Engineer: The target is a putative restriction endonuclease domain-containing protein from Chroococcales: MCNNQTYEVFSSDLRVWIPEHKRGVYPDVMVITGDAIFNENRQDEIVNPCLIFEVLSPSTSSYDRGDKFLYYRSISYLKEYILVDQVNYFIEHYTKTENNQWLLQEYQDINDMIKLNSIDIDLKISDIYENISITK

The starting nanobody is: EVQLVESGGGQVETGGSLRLSCQASGSISLIYRDAWFRQRPGKEREFVATISRSDGSTTYGSSVKGRFTISRDNAKSTVYLQMNSLKPEDTAVYYCYAKAIFGSSWGQGTQVTVSS

Predicted starting complex, target first:
Amino acid sequence: MCNNQTYEVFSSDLRVWIPEHKRGVYPDVMVITGDAIFNENRQDEIVNPCLIFEVLSPSTSSYDRGDKFLYYRSISYLKEYILVDQVNYFIEHYTKTENNQWLLQEYQDINDMIKLNSIDIDLKISDIYENISITK
Amino acid sequence: EVQLVESGGGQVETGGSLRLSCQASGSISLIYRDAWFRQRPGKEREFVATISRSDGSTTYGSSVKGRFTISRDNAKSTVYLQMNSLKPEDTAVYYCYAKAIFGSSWGQGTQVTVSS
């Protein structure tokens, strides 16, 4: 993979438009490689995230695993979808394959690393959870 | 959280050199881009240099390009700004800045004074 592309990371303040489902959503974190593609010349809404993080709350976890992921999968640019649980130390990492399939990897050990393939960066799971309160 | 601590500031004569350091601690694996900014007397904070964690690519402000070099030592979790051919107009408080997944952080700043 070529590493010379620029990327930008946005947290909660930029809306994603999903044309196929006519829905706008605010991911907790999204990554764009290259230039942002805005919906209909709007400066607040993009269509081309390549990676999305969602921090699961007890009230949203089934939606984030179900219908929201269905909507995100219609985004042709999207290559990775990461779900970070707030109840337990548990991360689900979905990666789109070249076969138009999605590979799920699960992580439960906070000493593990997770690789963001889209931007070639390794994150410590313990670092991810340092920024997220575990709800019990 | 990411904490940043700058060091290496001080006084230097016109034409001299100085190297600033920025030590990162905390959730440092979340950092995807590091940068230096500066605030000159009576001016707003301005961009100086940035380096990407993914490919090491760098970008510089026009007033420092060719004279300043940003670099990173991953083993020490430290970002550097090598400042050469310093001019009085480079006198400023220099700030380290890190963009991370889930947010960004600023250092407290280090004073650089270039005497004529």

With each chain numbered sequentially, how does it sit?

Analyst: All structures and outcomes here are predictions, untested by experiment. In CDR1, Ser27, Ser29 and Leu30 meet target Asp127 and its neighbours, while Tyr32 lies against target Tyr7 and Val9. CDR2's Ser54 touches target Tyr7 and Ile121. In CDR3, Lys99 forms a salt bridge with target Glu8, and Ile101 and Phe102 cover a hydrophobic patch around target Val29.

Engineer: What does L30R+R33Y do in CDR1?

Analyst: Predicted binding is much weaker. Leu30 rests against target Leu123, Asp127 and Ile128, whereas Arg33 only grazes target Tyr7. The candidate cannot be placed reliably. Adding charge beside hydrophobic residues may be responsible, but the two mutations are not separated.

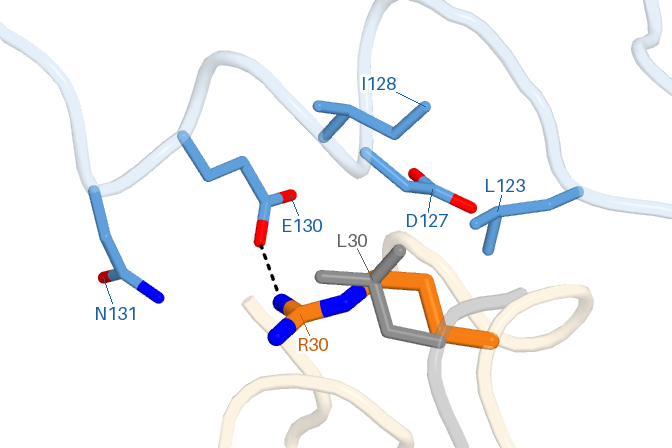
L30R near target Leu123, Asp127 and Ile128, with the old side chain gray, the new one orange and target residues blue. The close-ups each come from a single predicted structure, whose polar contacts are dashed; a bond that most other predictions lack is treated as absent in the text.

Engineer: And L30N alone?

Analyst: The modelled interaction gets far weaker, leaving no dependable pose. Asparagine is about leucine's size but polar, suggesting that target Leu123 and Ile128 need a hydrophobic partner.

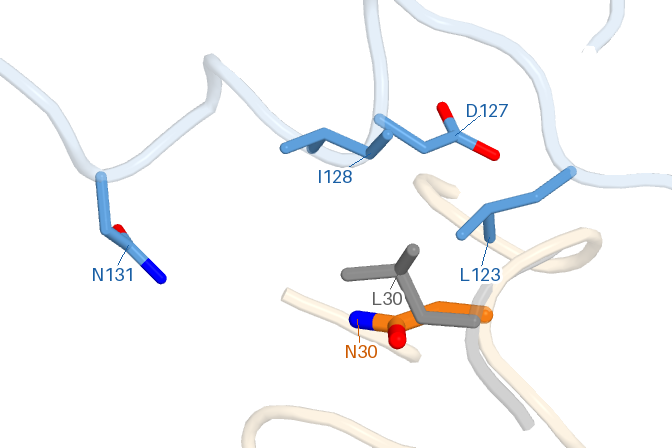
L30N beside target Leu123, Asp127 and Ile128.

Engineer: What about G26H, earlier in that loop?

Analyst: Predicted binding is sharply reduced. Gly26 only brushes target Asp127 and Glu130, and the candidate's placement is uncertain, so contacts don't explain the loss.

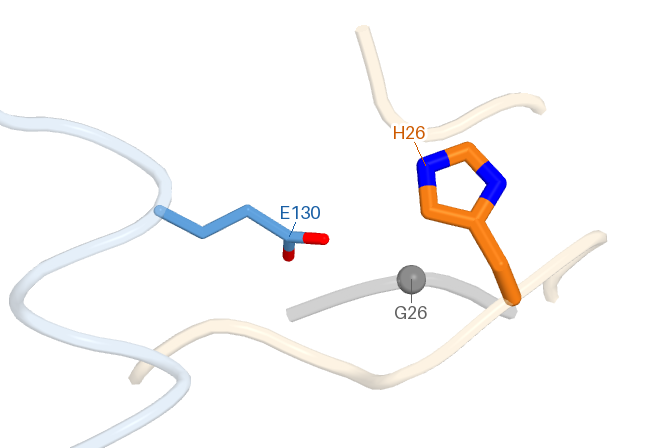
G26H laid onto the earlier pose, near target Glu130.

Engineer: How does the smaller G26A fare?

Analyst: Predicted binding is again much weaker, with no trustworthy pose. Since even a methyl group is costly, the loop may depend on a backbone shape that glycine adopts easily.

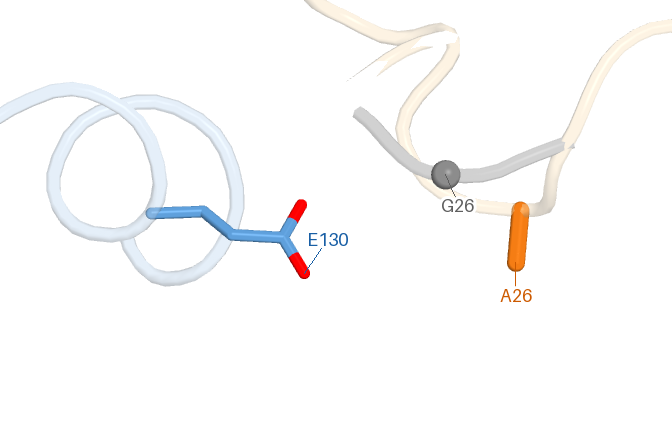
G26A overlaid on the earlier pose, beside target Glu130.

Engineer: What happens with S29P?

Analyst: The modelled interaction gets far weaker. Ser29 hydrogen-bonds to the backbone of target Lys124, and to target Asp127 through both side chain and backbone. Proline lacks the hydroxyl and amide hydrogen, which probably explains why no convincing pose emerges.

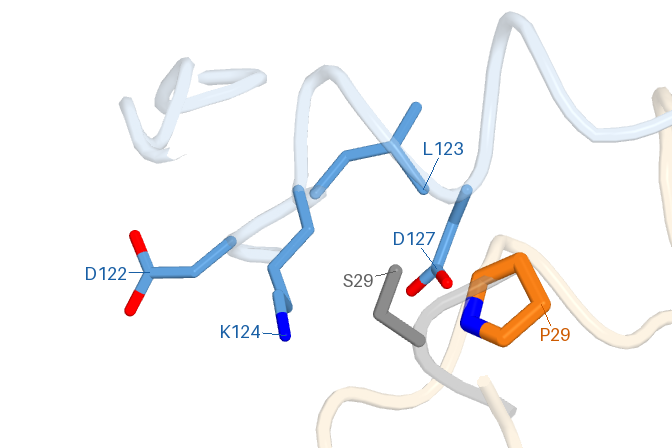
S29P near target Leu123, Lys124 and Asp127.

Engineer: And S52Y+R53K in CDR2?

Analyst: Predicted binding is improved, making this the incumbent. Ser52 hardly reaches target Tyr7, but Tyr52 lies against target Thr6 and Tyr7 and hydrogen-bonds to the latter's backbone. Arg53 grazes target Tyr7 and Ile121, while Lys53 holds no lasting contact here. Binder Ser54 shifts from target Tyr7 to Asp120, and binder Tyr32 loses its bond to Tyr7. The ring's reach plausibly helps, though both mutations arrive together.

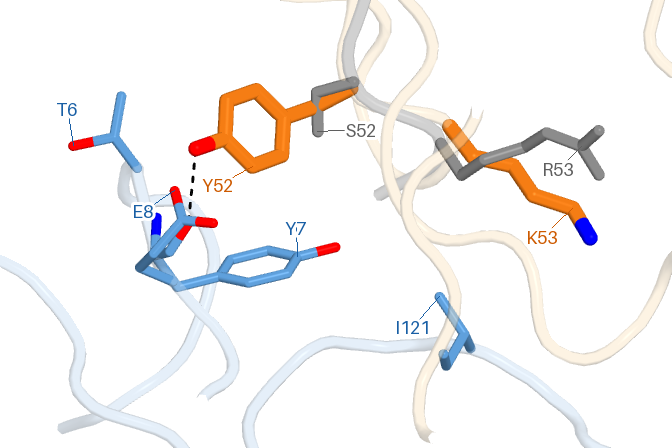
S52Y+R53K with target Thr6, Tyr7 and Ile121.

Engineer: What does D34E do in CDR1?

Analyst: Predicted binding is essentially unchanged. Neither aspartate nor the longer glutamate engages the target steadily, and the incumbent keeps Asp34.

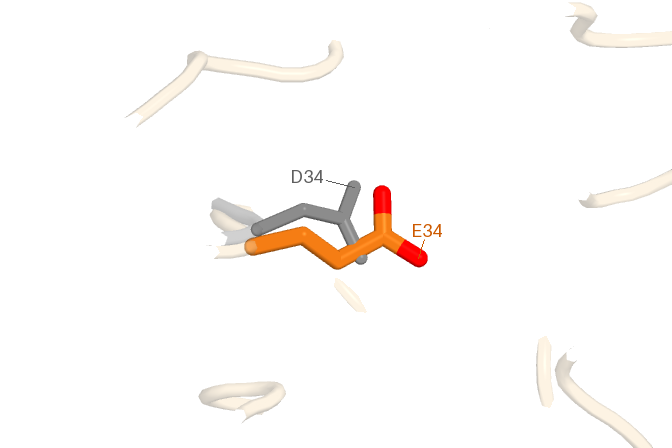
D34E, with no target residue close enough to draw.

Engineer: How about D55G in CDR2?

Analyst: The modelled interaction gets stronger, so Gly55 is carried forward. Asp55 skims target Asn4, and glycine makes no stable contact, but binder Ser54 gains hydrogen bonds to the side chain and backbone of target Asp120. Glycine may let the loop settle, or removing a negative charge may ease the approach to Asp120.

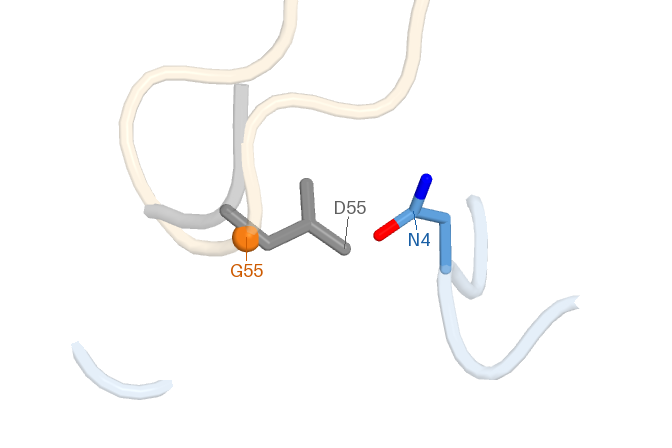
D55G beside target Asn4.

Engineer: And A100T in CDR3?

Analyst: Predicted binding is stronger, and Thr100 joins the incumbent. Neither residue contacts the target consistently, and binder Ile101 loses its packing against target Leu123, so contacts don't account for the gain. An effect on loop shape is possible.

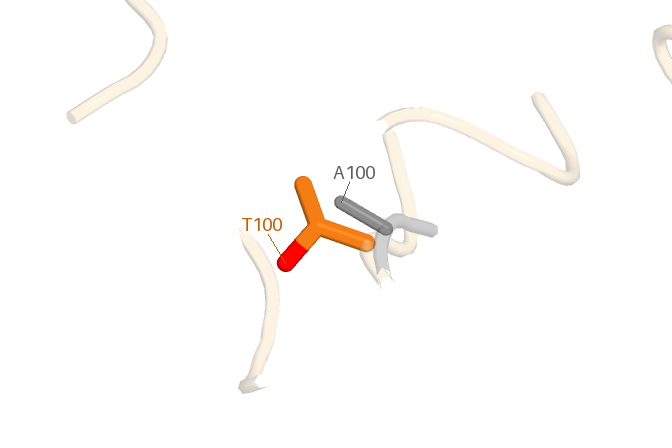
A100T, with no target residue near enough to show.

Engineer: What about F102H, further along CDR3?

Analyst: Predicted binding is reduced. In the incumbent, Phe102 nestles against target Val29, Phe53, Ile128 and Asn131. Histidine trades that packing for a hydrogen bond from its backbone to target Ser11. Its smaller, more polar ring seems poorly suited to this mostly hydrophobic patch.

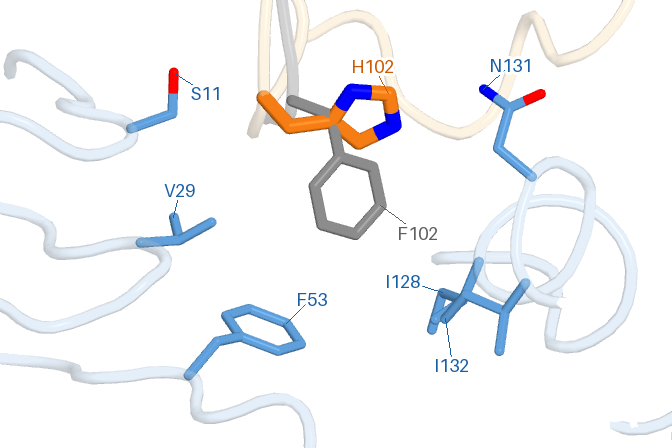
F102H with target Ser11, Val29, Phe53 and Ile128.

Engineer: Back in CDR1, what does I28V do?

Analyst: The modelled interaction stays about the same. Both residues only brush target Asp127, so the extra carbon apparently matters little. Ile28 stays.

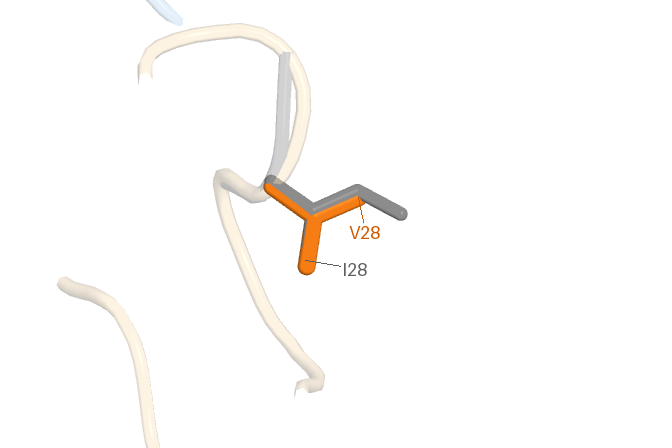
I28V, with no target residue within drawing range.

Engineer: How does F102Y compare with the incumbent?

Analyst: Predicted binding is about level. Tyrosine keeps the packing against target Val29, Phe53 and Ile128, loses Asn131, and hydrogen-bonds to Ile128's backbone. The added bond brings no evident net benefit, so Phe102 remains.

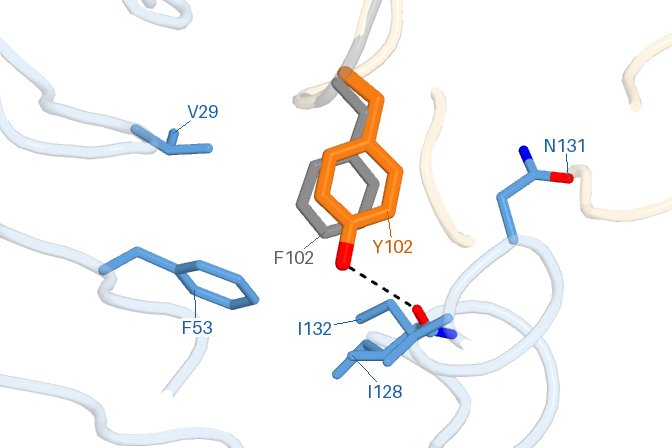
F102Y among target Val29, Phe53 and Ile128.

Engineer: And F102W?

Analyst: It leaves predicted binding roughly unchanged and is not kept. Tryptophan still meets target Val29, exchanges phenylalanine's other packing partners for target Val55 and Ile132, and bonds to the backbone of target Ile128. The patch appears to accept several large, mostly nonpolar rings.

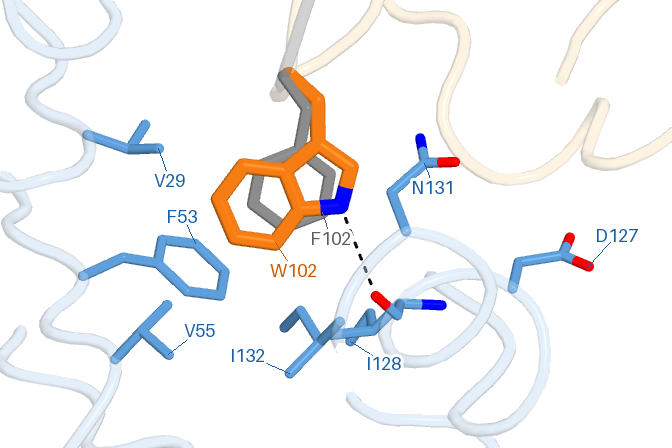
F102W near target Val29, Val55, Ile128 and Ile132.

Engineer: What happens with S54Y in CDR2?

Analyst: The modelled interaction gets weaker. Tyrosine leans on target Ile121 but gives up serine's packing and hydrogen bonds with target Asp120. Its hydroxyl probably sits too far out to replace serine's.

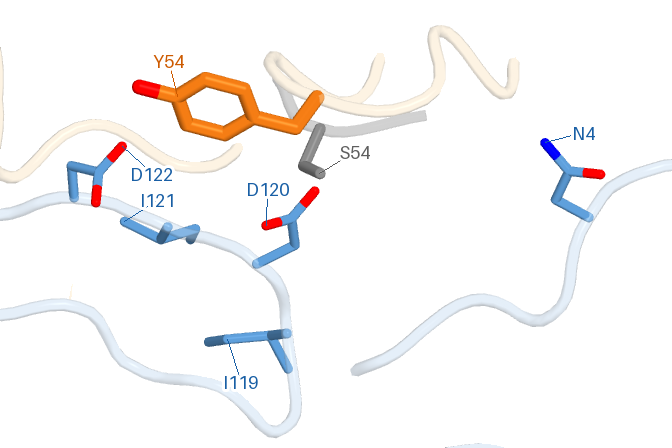
S54Y beside target Asp120 and Ile121.

Engineer: And L30K in CDR1?

Analyst: Predicted binding is weaker. Lysine retains contact with target Leu123 and Asp127 and adds a salt bridge to Glu130, but loses Ile128. Binder Phe102 also loses target Phe53 and Asn131. The charge pair apparently cannot repay the lost packing.

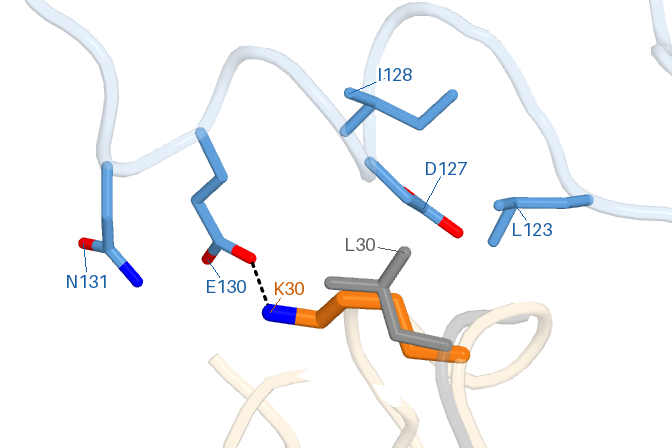
L30K with target Leu123, Ile128 and Glu130.

Engineer: What does Y52W+S54I do?

Analyst: It reduces predicted binding. Trp52 preserves tyrosine's contacts with target Thr6 and Tyr7. Ile54 rests against target Asp120 and Ile121 without serine's hydrogen bonds. Binder Tyr32 and Ile101 gain contacts with target Glu8 and Val9, respectively, yet the pair is not kept. The missing serine bonds are a likely cause, as with S54Y, though neither mutation is isolated.

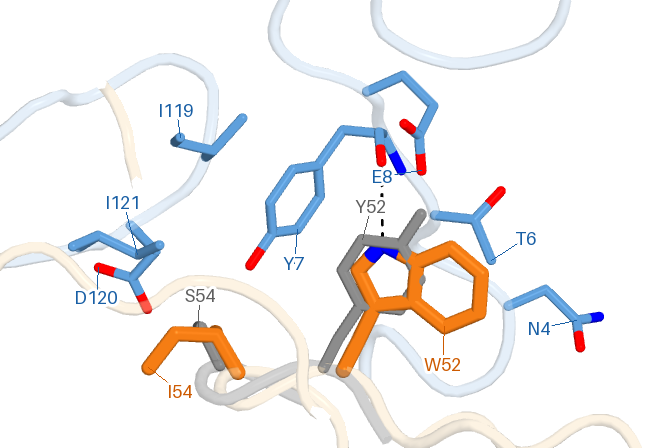
Y52W+S54I near target Thr6, Tyr7, Asp120 and Ile121.

Engineer: And the reversion Y52S?

Analyst: The modelled interaction gets weaker. Serine loses the ring's hold on target Thr6 and Tyr7, and binder Ser54 lets go of target Asp120, although binder Arg33 picks up a bond to Tyr7's backbone. With Lys53 retained, this isolates Tyr52's contribution, which may include positioning CDR2.

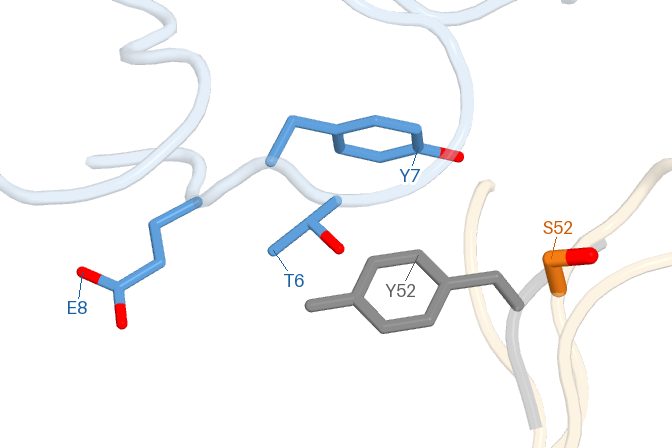
Y52S beside target Thr6, Tyr7 and Glu8.

Engineer: Which design comes out best overall?

Analyst: The one carrying S52Y+R53K+D55G+A100T, with a confidently modelled interface and much stronger predicted binding than the start: EVQLVESGGGQVETGGSLRLSCQASGSISLIYRDAWFRQRPGKEREFVATIYKSGGSTTYGSSVKGRFTISRDNAKSTVYLQMNSLKPEDTAVYYCYAKTIFGSSWGQGTQVTVSS

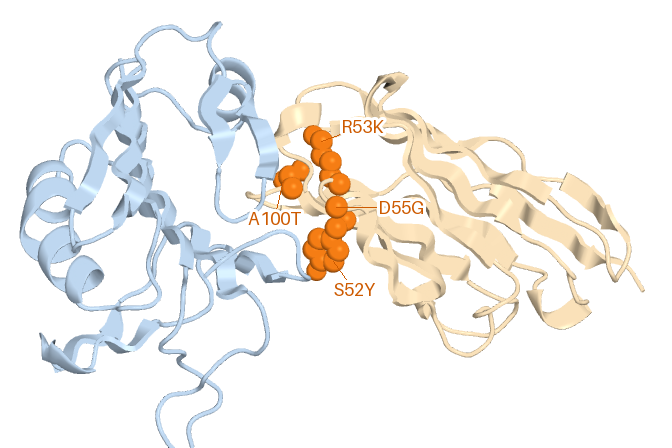
The final complex, with the target pale blue, the binder pale orange and side chains that differ from the start as orange spheres.

Engineer: What does this target want from a binder?

Analyst: In CDR1, the predictions favor Gly26, Ser29 bonding to target Lys124 and Asp127, and hydrophobic Leu30 against target Leu123 and Ile128. In CDR2, they favor aromatic Tyr52 along target Thr6 and Tyr7, and small, polar Ser54 at target Asp120, followed by Gly55. Binder Lys53 touches target Ile121 in the final model, but its own contribution is unknown. In CDR3, they favor Thr100, for unclear reasons, and phenylalanine, tyrosine or tryptophan at 102 against the patch around target Val29.

They disfavor adding a side chain at binder position 26, proline at 29, polar or charged residues at 30, bulk at 54 and histidine at 102. At 30 and 102, a new polar bond does not appear to make up for lost hydrophobic packing.